# Reading a nanobody interface with cytochrome c

The target is a cytochrome c from Cytophagaceae, possibly a single domain of the full protein. The site addressed by the nanobody (VHH) consists mostly of loops, with a few helical residues.

Target sequence: MKTISKFIMTVALGVAAFGFEAKAEDFPADIKPLMQKYTCFACHKVDARLVGPAYKDVAKKKYSVDKIVALIAKPQPSNWPGYPPMAPMTNVPKEDAVKLAKYIISLK

Starting nanobody: QVQLQESGGGVVGPGGSLRLACAFSGRTSGLLWMAWFRQTPGEERDFVAAIEWSDGSTSYGDFVEGRFTITRDNAKNTVNLQMNFLKPEDTADYYCAAQFRLSPAQLYVYWGQGTQVTVSS

Predicted complex (target, then binder):
């Protein structure tokens, strides 16, 4: 009786661990801390819209790394009709913005 | 701490009107915009309307097509969404949202619990 219940709990823990890991498993080790540090996930998801467009949809624009770096600092809301305007992110160091941009353009 | 509470949802026939309200409490320092989003089960959230807090300028999702109007009442700390000419496709949970700048490089969005709008044929 208790052994069967513990097996059921183990399966439930596996599902819960899968749920926690889903977002972590989608990001390179050096990208997740940057996305957290700059609160990117408050407005963006990788493969679905939220406040702003999905990062995969940004990748489909085929922007250069330098263009995305510039758009992080000075967004152009006219590029994304039907979304609220993105506020400028002027204090993201260029090194970090380049890493984020390279990640975003790599998405398919 | 910021809290948002929606009200004004309900059931209406096609072509009808509803007025949603979002009351907020807590700090306003750092507030950039307040907005409405909507969501049906199993779908992504769709942008409906936003109002910039600094100058009152507004923006709307493409599907709104001039049918909805967002306004604010600073005295009551509320944001309203007037919805006219409602269609069955407008049936959704409607969420109030508020975007804050926490620091020069950090933004955050607070969400309400939602209010259901049903447009039944």
């Amino acid at each position: 009786m208790k052994t069967i219940s513990k097996f059921i709990m183990t399966v439930a823990l596996g599902v819960a661990a899968f749920g926690f890991e889903a977002k972590a498993e989608d990001f390179p080790a050096d990208i997740k801390p940057l996305m957290q540090k700059y609160t990117c996930f408050a407005c963006h998801k990788v493969d679905a819209r939220l406040v702003g467009p999905a990062y995969k949809d940004v990748a489909k624009k085929k922007y250069s790394v330098d263009k995305i770096v510039a758009l992080i600092a000075k967004p152009q809301p006219s590029n994304w009709p039907g979304y609220p305007p993105m506020a400028p992110m002027t204090n993201v160091p260029k090194e970090d913005a380049v890493k984020l941009a390279k990640y975003i353009i790599s998405l398919k | 701490q910021v809290q948002l509470q929606e009200s004004g949802g309900g059931v209406v026939g096609p072509g009808g009107s509803l007025r949603l309200a979002c009351a907020f409490s807590g700090r306003t320092s750092g507030l950039l915009w307040m907005a409405w989003f909507r969501q049906t089960p199993g779908e992504e959230r769709d942008f409906v309307a936003a109002i910039e807090w600094s100058d009152g300028s507004t923006s709307y999702g493409d599907f709104v097509e001039g049918r909805f109007t967002i306004t604010r009442d600073n005295a009551k700390n509320t944001v309203n969404l007037q919805m006219n000419f409602l269609k069955p496709e407008d049936t959704a949970d409607y969420y109030c949202a508020a975007q804050f700048r926490l620091s020069p490089a950090q933004l955050y969005v607070y969400w309400g619990q939602g209010t259901q709008v049903t447009v039944s044929s």

All structures here are computed, as is every judgment that a change strengthens, weakens or preserves binding; nothing is measured. Residues are numbered sequentially along each chain, without an antibody numbering scheme.

In the starting model, the binder's framework lies against target R49, V51 and P84, while its CDR3 loop meets target K37 to T39 and A87 to N91. Each mutant is made from, and compared with, the baseline, meaning the best design so far. Replacements are always in the binder.

## CDR3 and its neighbours in CDR1 and CDR2

The first mutant carries L to V at position 107, in CDR3. The leucine rests against target A87 and M89, and its backbone hydrogen-bonds to target T39. If this replacement is engineered into the binder, the target is predicted to find it a tighter partner. Valine keeps the backbone bond but gives up the packing, so the contacts do not explain the gain. V107 joins the baseline.

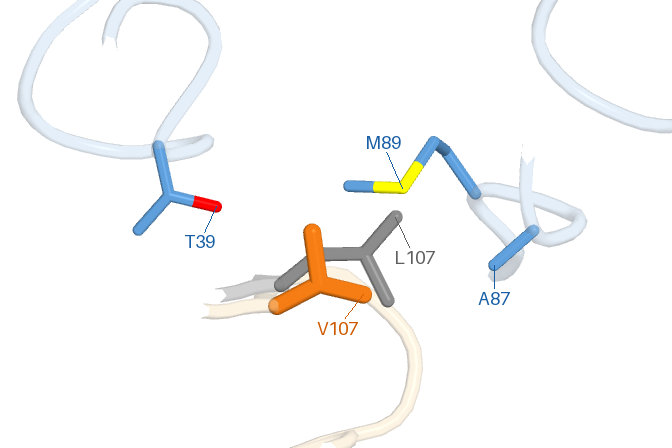
L to V at position 107 near target T39, A87 and M89, with the old binder laid onto the new pose (old side chain gray, new one orange, target residues blue). Only one of the repeated predictions is pictured each time, with dashes for its possible hydrogen bonds; a bond that most other predictions lack is treated as absent in the text.

Next, L to I at position 32, in CDR1, is paired with R to P at position 101, in CDR3. Binder L32 only grazes target A87, while binder R101 hydrogen-bonds to the backbone of target P88. The modelled interface after these replacements is much less stable. No reliable pose emerges, and this mutant alone cannot show which change is responsible. Neither is kept.

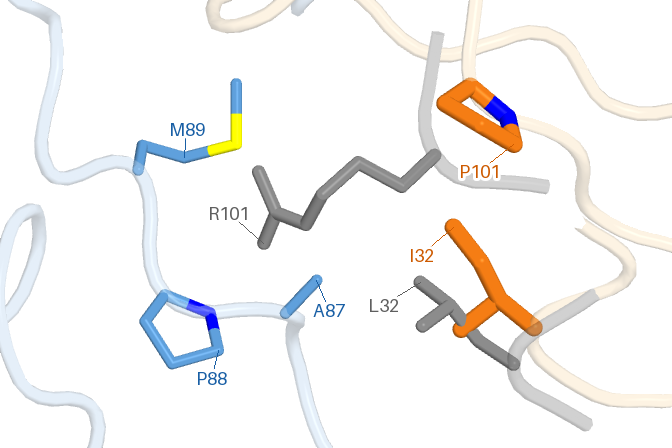
R to P at position 101 and L to I at position 32, with target A87, P88 and M89.

Y to H at position 110 alters a CDR3 residue that has no lasting contact with the target. The predicted outcome for engagement of the target is an improvement. Histidine makes no consistent contact either, and binder V109 loses its packing on target V51. Any benefit is presumably indirect, perhaps through loop shape. H110 is carried forward.

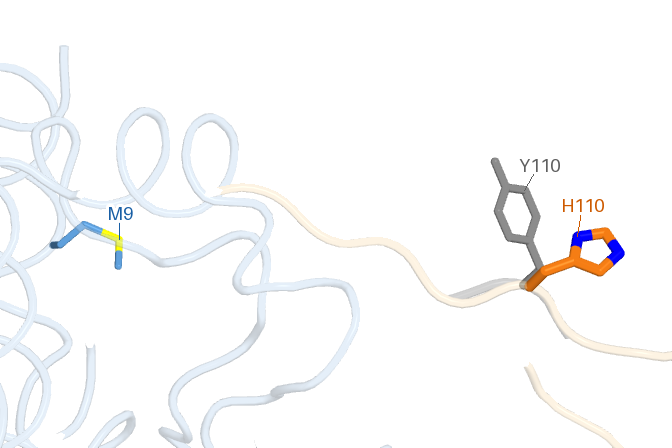
Y to H at position 110, with target M9.

R to P at position 101 now comes alone, replacing the arginine that bonds to the backbone of target P88. This mutant is classified as strongly affinity-reducing in the prediction, and is dropped. It has no dependable pose, so proline could by itself account for the earlier paired result. Proline both removes the hydrogen-bonding side chain and restricts the backbone, and either effect might matter.

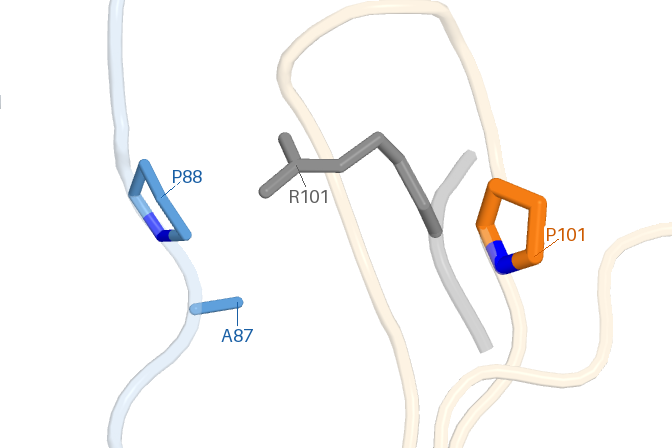
R to P at position 101, laid onto the earlier design's pose, with target A87 and P88.

R to G at position 101 exchanges the same partner of target P88 for the most flexible residue. With glycine engineered in, the target is expected to find the binder a far looser partner. Again the binder cannot be placed with confidence, and the baseline stands. Since rigid and flexible replacements both fare badly, the missing arginine is the likelier common cause.

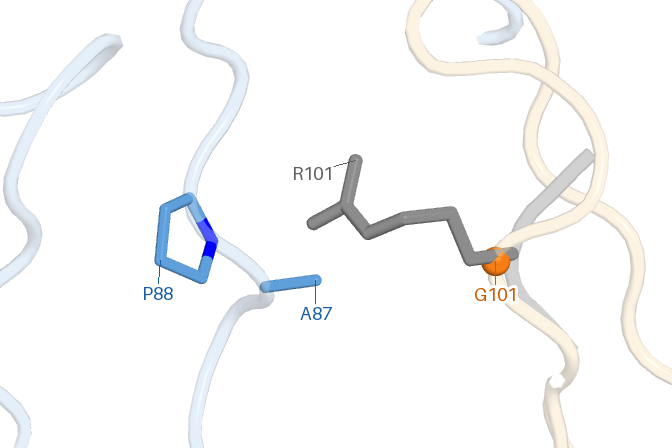
R to G at position 101, laid onto the earlier design's pose, with target A87 and P88.

A to K at position 50 changes a CDR2 residue that lightly brushes target P84. The interface afterwards is predicted to be far less stable, so alanine stays. There is no trustworthy pose to inspect. However, binder W33, F37 and F47 already gather around target P84, and a long, charged lysine probably fits poorly in such crowded, nonpolar surroundings.

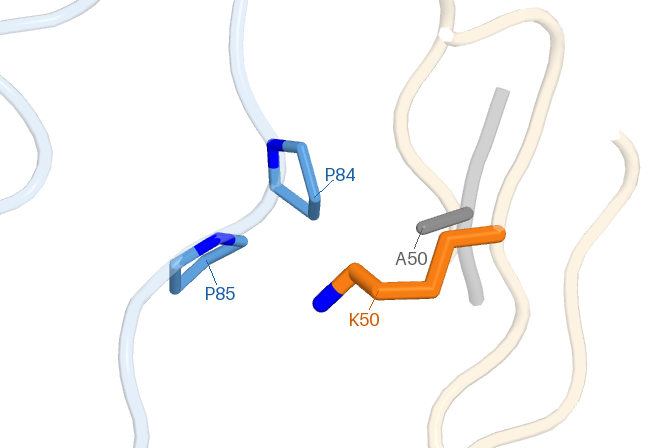
A to K at position 50, with target P84 and P85.

R to T at position 101 puts a short polar side chain where arginine reaches the backbone of target P88. The computed outcome for engagement is a loss, and the mutant is set aside. Threonine holds no steady contact with the target. Its hydroxyl can donate a hydrogen bond, but probably cannot span the distance that arginine does.

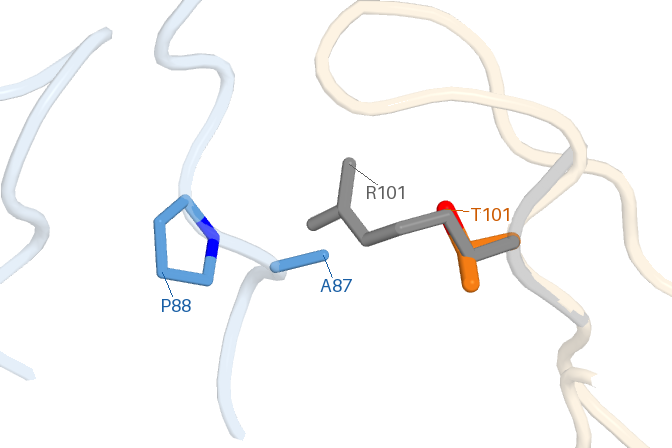
R to T at position 101, with target A87 and P88.

R to L at position 101 offers nonpolar bulk in place of the bond to target P88. Its predicted classification is strongly affinity-reducing, and R101 remains. Leucine also finds no lasting contact. All four replacements here suggest a need for a long hydrogen-bond donor, although the contacts do not say why threonine costs less than the others.

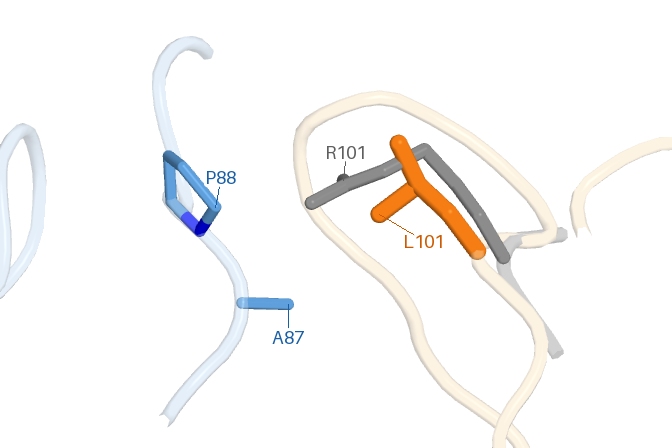
R to L at position 101, with target A87 and P88.

## Around target V51, the proline-rich loop and Y38

V to W at position 109 enlarges a CDR3 residue that just reaches target A42, C43 and V51. If tryptophan is built in, the target is predicted to find the binder a much looser partner. No convincing pose results, and the replacement is discarded. The rigid indole ring may need more room than this patch offers.

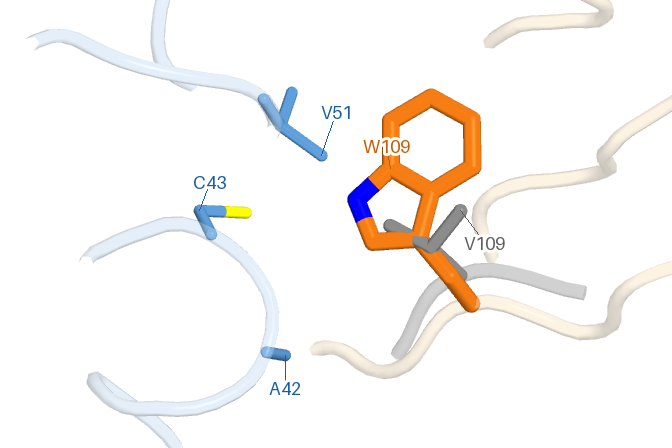
V to W at position 109, with target A42, C43 and V51.

The next mutant combines S to R at position 59, in CDR2, with V to M at position 109. The serine skims target Y83, P84 and P85, as the valine does target A42, C43 and V51. The modelled interface after this pair is more stable, and both enter the baseline.

Binder R59 hydrogen-bonds to the backbone of target P77, W80 and Y83 and packs against target P77, P84 and P85. Binder M109 settles onto the residues that valine only skimmed. Arginine plausibly suits a loop with exposed carbonyl oxygens, while flexible methionine can adapt to a small nonpolar patch. Because they arrive together, neither can be given the credit alone.

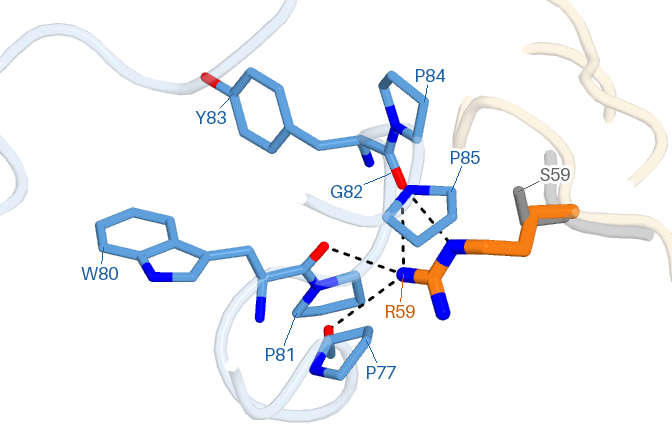
S to R at position 59, with target P77 and W80 through P85.

L to I at position 32 returns, now with A to T at position 105, in CDR3. The leucine grazes target A87, while the alanine lies against target Y38 and shares a backbone-to-backbone hydrogen bond with target T90. The predicted outcome for engagement is essentially no change, so the baseline is retained. Isoleucine still grazes target A87. Threonine packs against target Y38, N91 and V92 but lacks the bond to T90, so gains and losses may cancel.

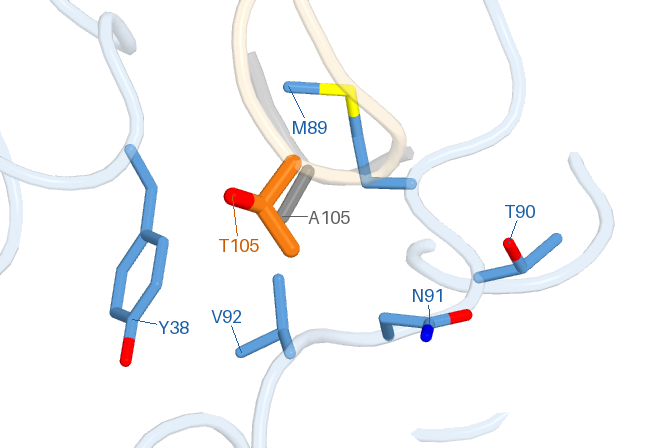
A to T at position 105, with target Y38 and M89 through V92.

M to Y at position 109 replaces the methionine that sits against target A42, C43 and V51. This mutant is computed to be strongly affinity-reducing and is not kept. Tyrosine retains target C43 and V51 but loses A42. Elsewhere, binder W33 loses its hydrogen bond to the backbone of target P85, and binder F47 its packing on target G82. Together with the tryptophan result, this suggests that a large ring here pushes the binder out of position.

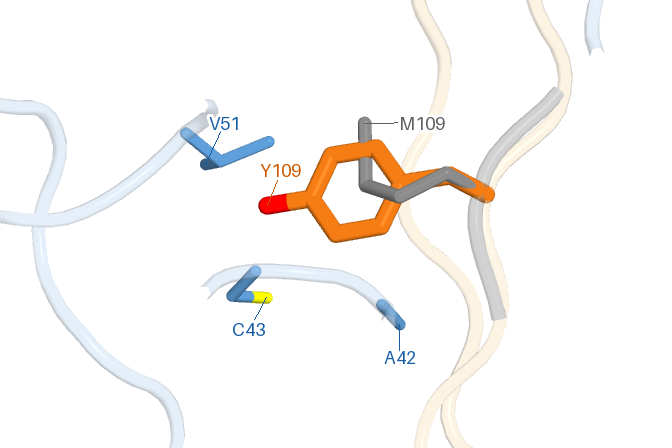
M to Y at position 109, the old binder laid onto the new pose, with target A42, C43 and V51.

R to A at position 59 comes with Q to A at position 106. The arginine bonds to and lies along the target's proline-rich loop, and the CDR3 glutamine bonds to the backbone of target K37 and rests on T39. With both alanines in place, the target is expected to find the binder a looser partner. Binder A59 has no persistent contact, and binder A106 keeps only the packing on target T39. The lost hydrogen bonds are a likely cause, though the cost cannot be divided between the positions. The baseline is unchanged.

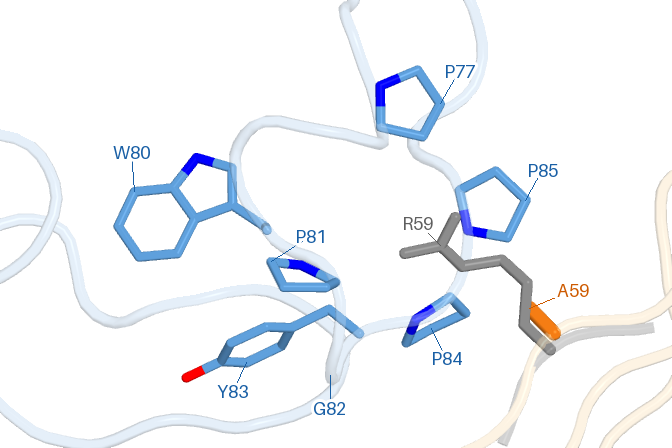
R to A at position 59, with target P77 and W80 through P85.

## CDR3 beside target T39, C43 and A87

Q to L at position 99 is paired with A to S at position 105, both in CDR3. The glutamine lightly touches target C43, P85 and A87, and the alanine meets target Y38 and bonds to T90 through its backbone. The interface after these replacements is predicted to be more stable, and both are carried forward. Leucine only brushes target C43 and A87, and serine keeps target Y38 without the T90 bond. Binder M109 also loses its packing on target A42 and C43. These contacts neither explain the gain nor show which replacement provides it.

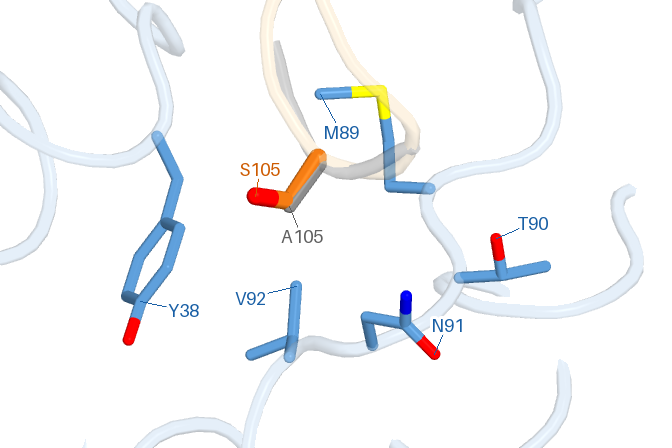
A to S at position 105, with target Y38 and M89 through V92.

Another mutant joins L to Q at position 32 with L to W at position 99. Both leucines lie just within reach of target A87, and binder L99 also brushes target C43. The computed outcome for engagement is a large loss, so both leucines stay. No reliable pose is found. Crowding by tryptophan is plausible, but the polar glutamine could also be responsible.

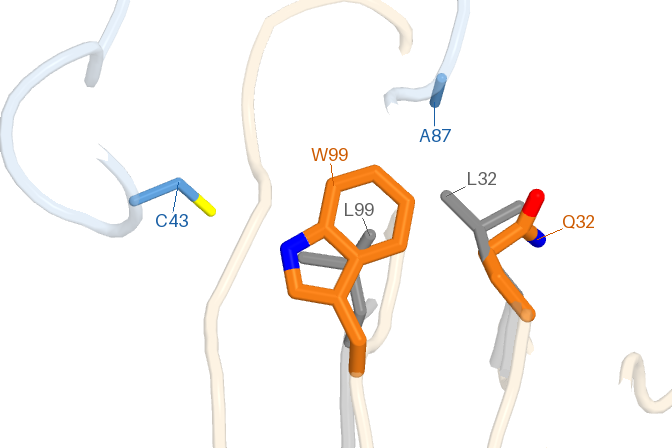
L to W at position 99 and L to Q at position 32, with target C43 and A87.

V to P at position 107 changes a residue that, in the current baseline, bonds through its backbone to target T39 and packs against target M89. The prediction classifies this mutant as strongly affinity-reducing, and valine is retained. Proline keeps both local contacts, but binder R101 loses its bond to target P88 and binder Q106 its packing on target T39. The salt bridge from binder E44 moves from target R49 to K45, while binder L32 and E52 gain packing on target A87 and P85, respectively. Proline's constrained backbone probably reshapes CDR3 and shifts the wider interface.

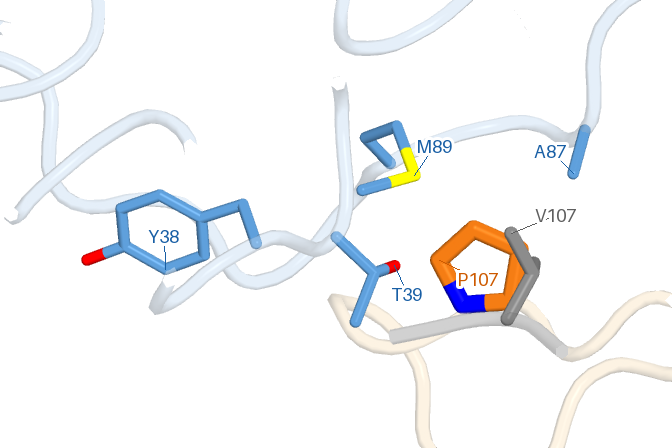
V to P at position 107, with target Y38, T39, A87 and M89.

L to I at position 99 moves the branch point of a side chain that grazes target C43 and A87. If isoleucine is engineered in, the target is predicted to find the binder a looser partner, so L99 stays. Isoleucine grazes only target C43, and binder E44 again trades target R49 for K45. Branching next to the backbone may alter how the loop sits, though the local contacts offer little explanation.

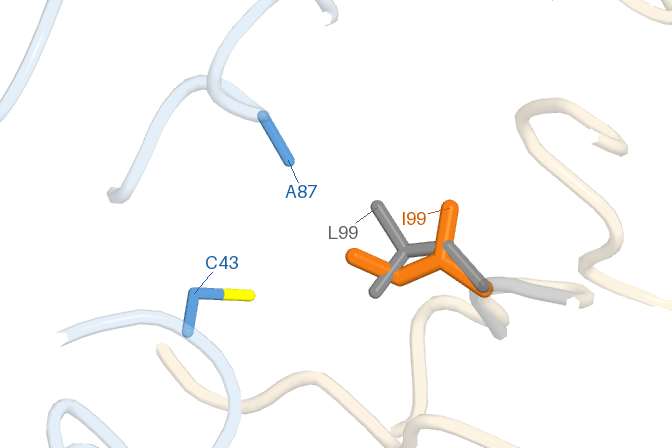
L to I at position 99, with target C43 and A87.

## The whole interface

The best design overall is: QVQLQESGGGVVGPGGSLRLACAFSGRTSGLLWMAWFRQTPGEERDFVAAIEWSDGSTRYGDFVEGRFTITRDNAKNTVNLQMNFLKPEDTADYYCAALFRLSPSQVYMHWGQGTQVTVSS

It carries S to R at position 59, Q to L at position 99, A to S at position 105, L to V at position 107, V to M at position 109 and Y to H at position 110. It is predicted to bind far better than the starting nanobody, and its interface is modelled with confidence.

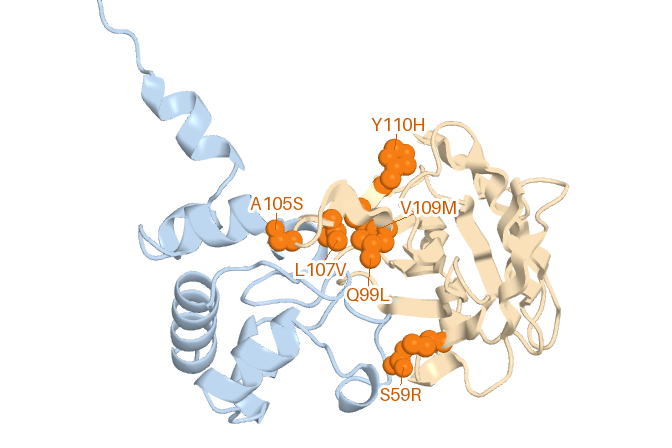
The final complex, with the target pale blue, the binder pale orange and the side chains that differ from the start as orange spheres.

The predictions favor a binder that reaches the target's backbone with long hydrogen-bond donors. The clearest case is binder R101, bonded to target P88, where every replacement tried is unfavorable. Binder R59, bonded to target P77, W80, P81 and Y83, and binder Q106, bonded to target K37, fit the same pattern, although they are tested only in paired changes.

The favored models also keep a set of contacts whose binder residues are never varied. Aromatic W33, F37, F47 and W111 together cover target V51 and P84, acidic E44 and D46 pair with target R49, and P104 meets target T90 and N91.

In CDR3, the predictions favor nonpolar side chains of moderate size: valine at 107, leucine over isoleucine at 99, and methionine or valine over an aromatic ring at 109. They accept a small residue at 105 and prefer histidine to tyrosine at 110, for reasons the contacts leave open. They argue against replacing R101, placing proline at 107 or lysine at 50, and adding a large ring at 109 or possibly at 99.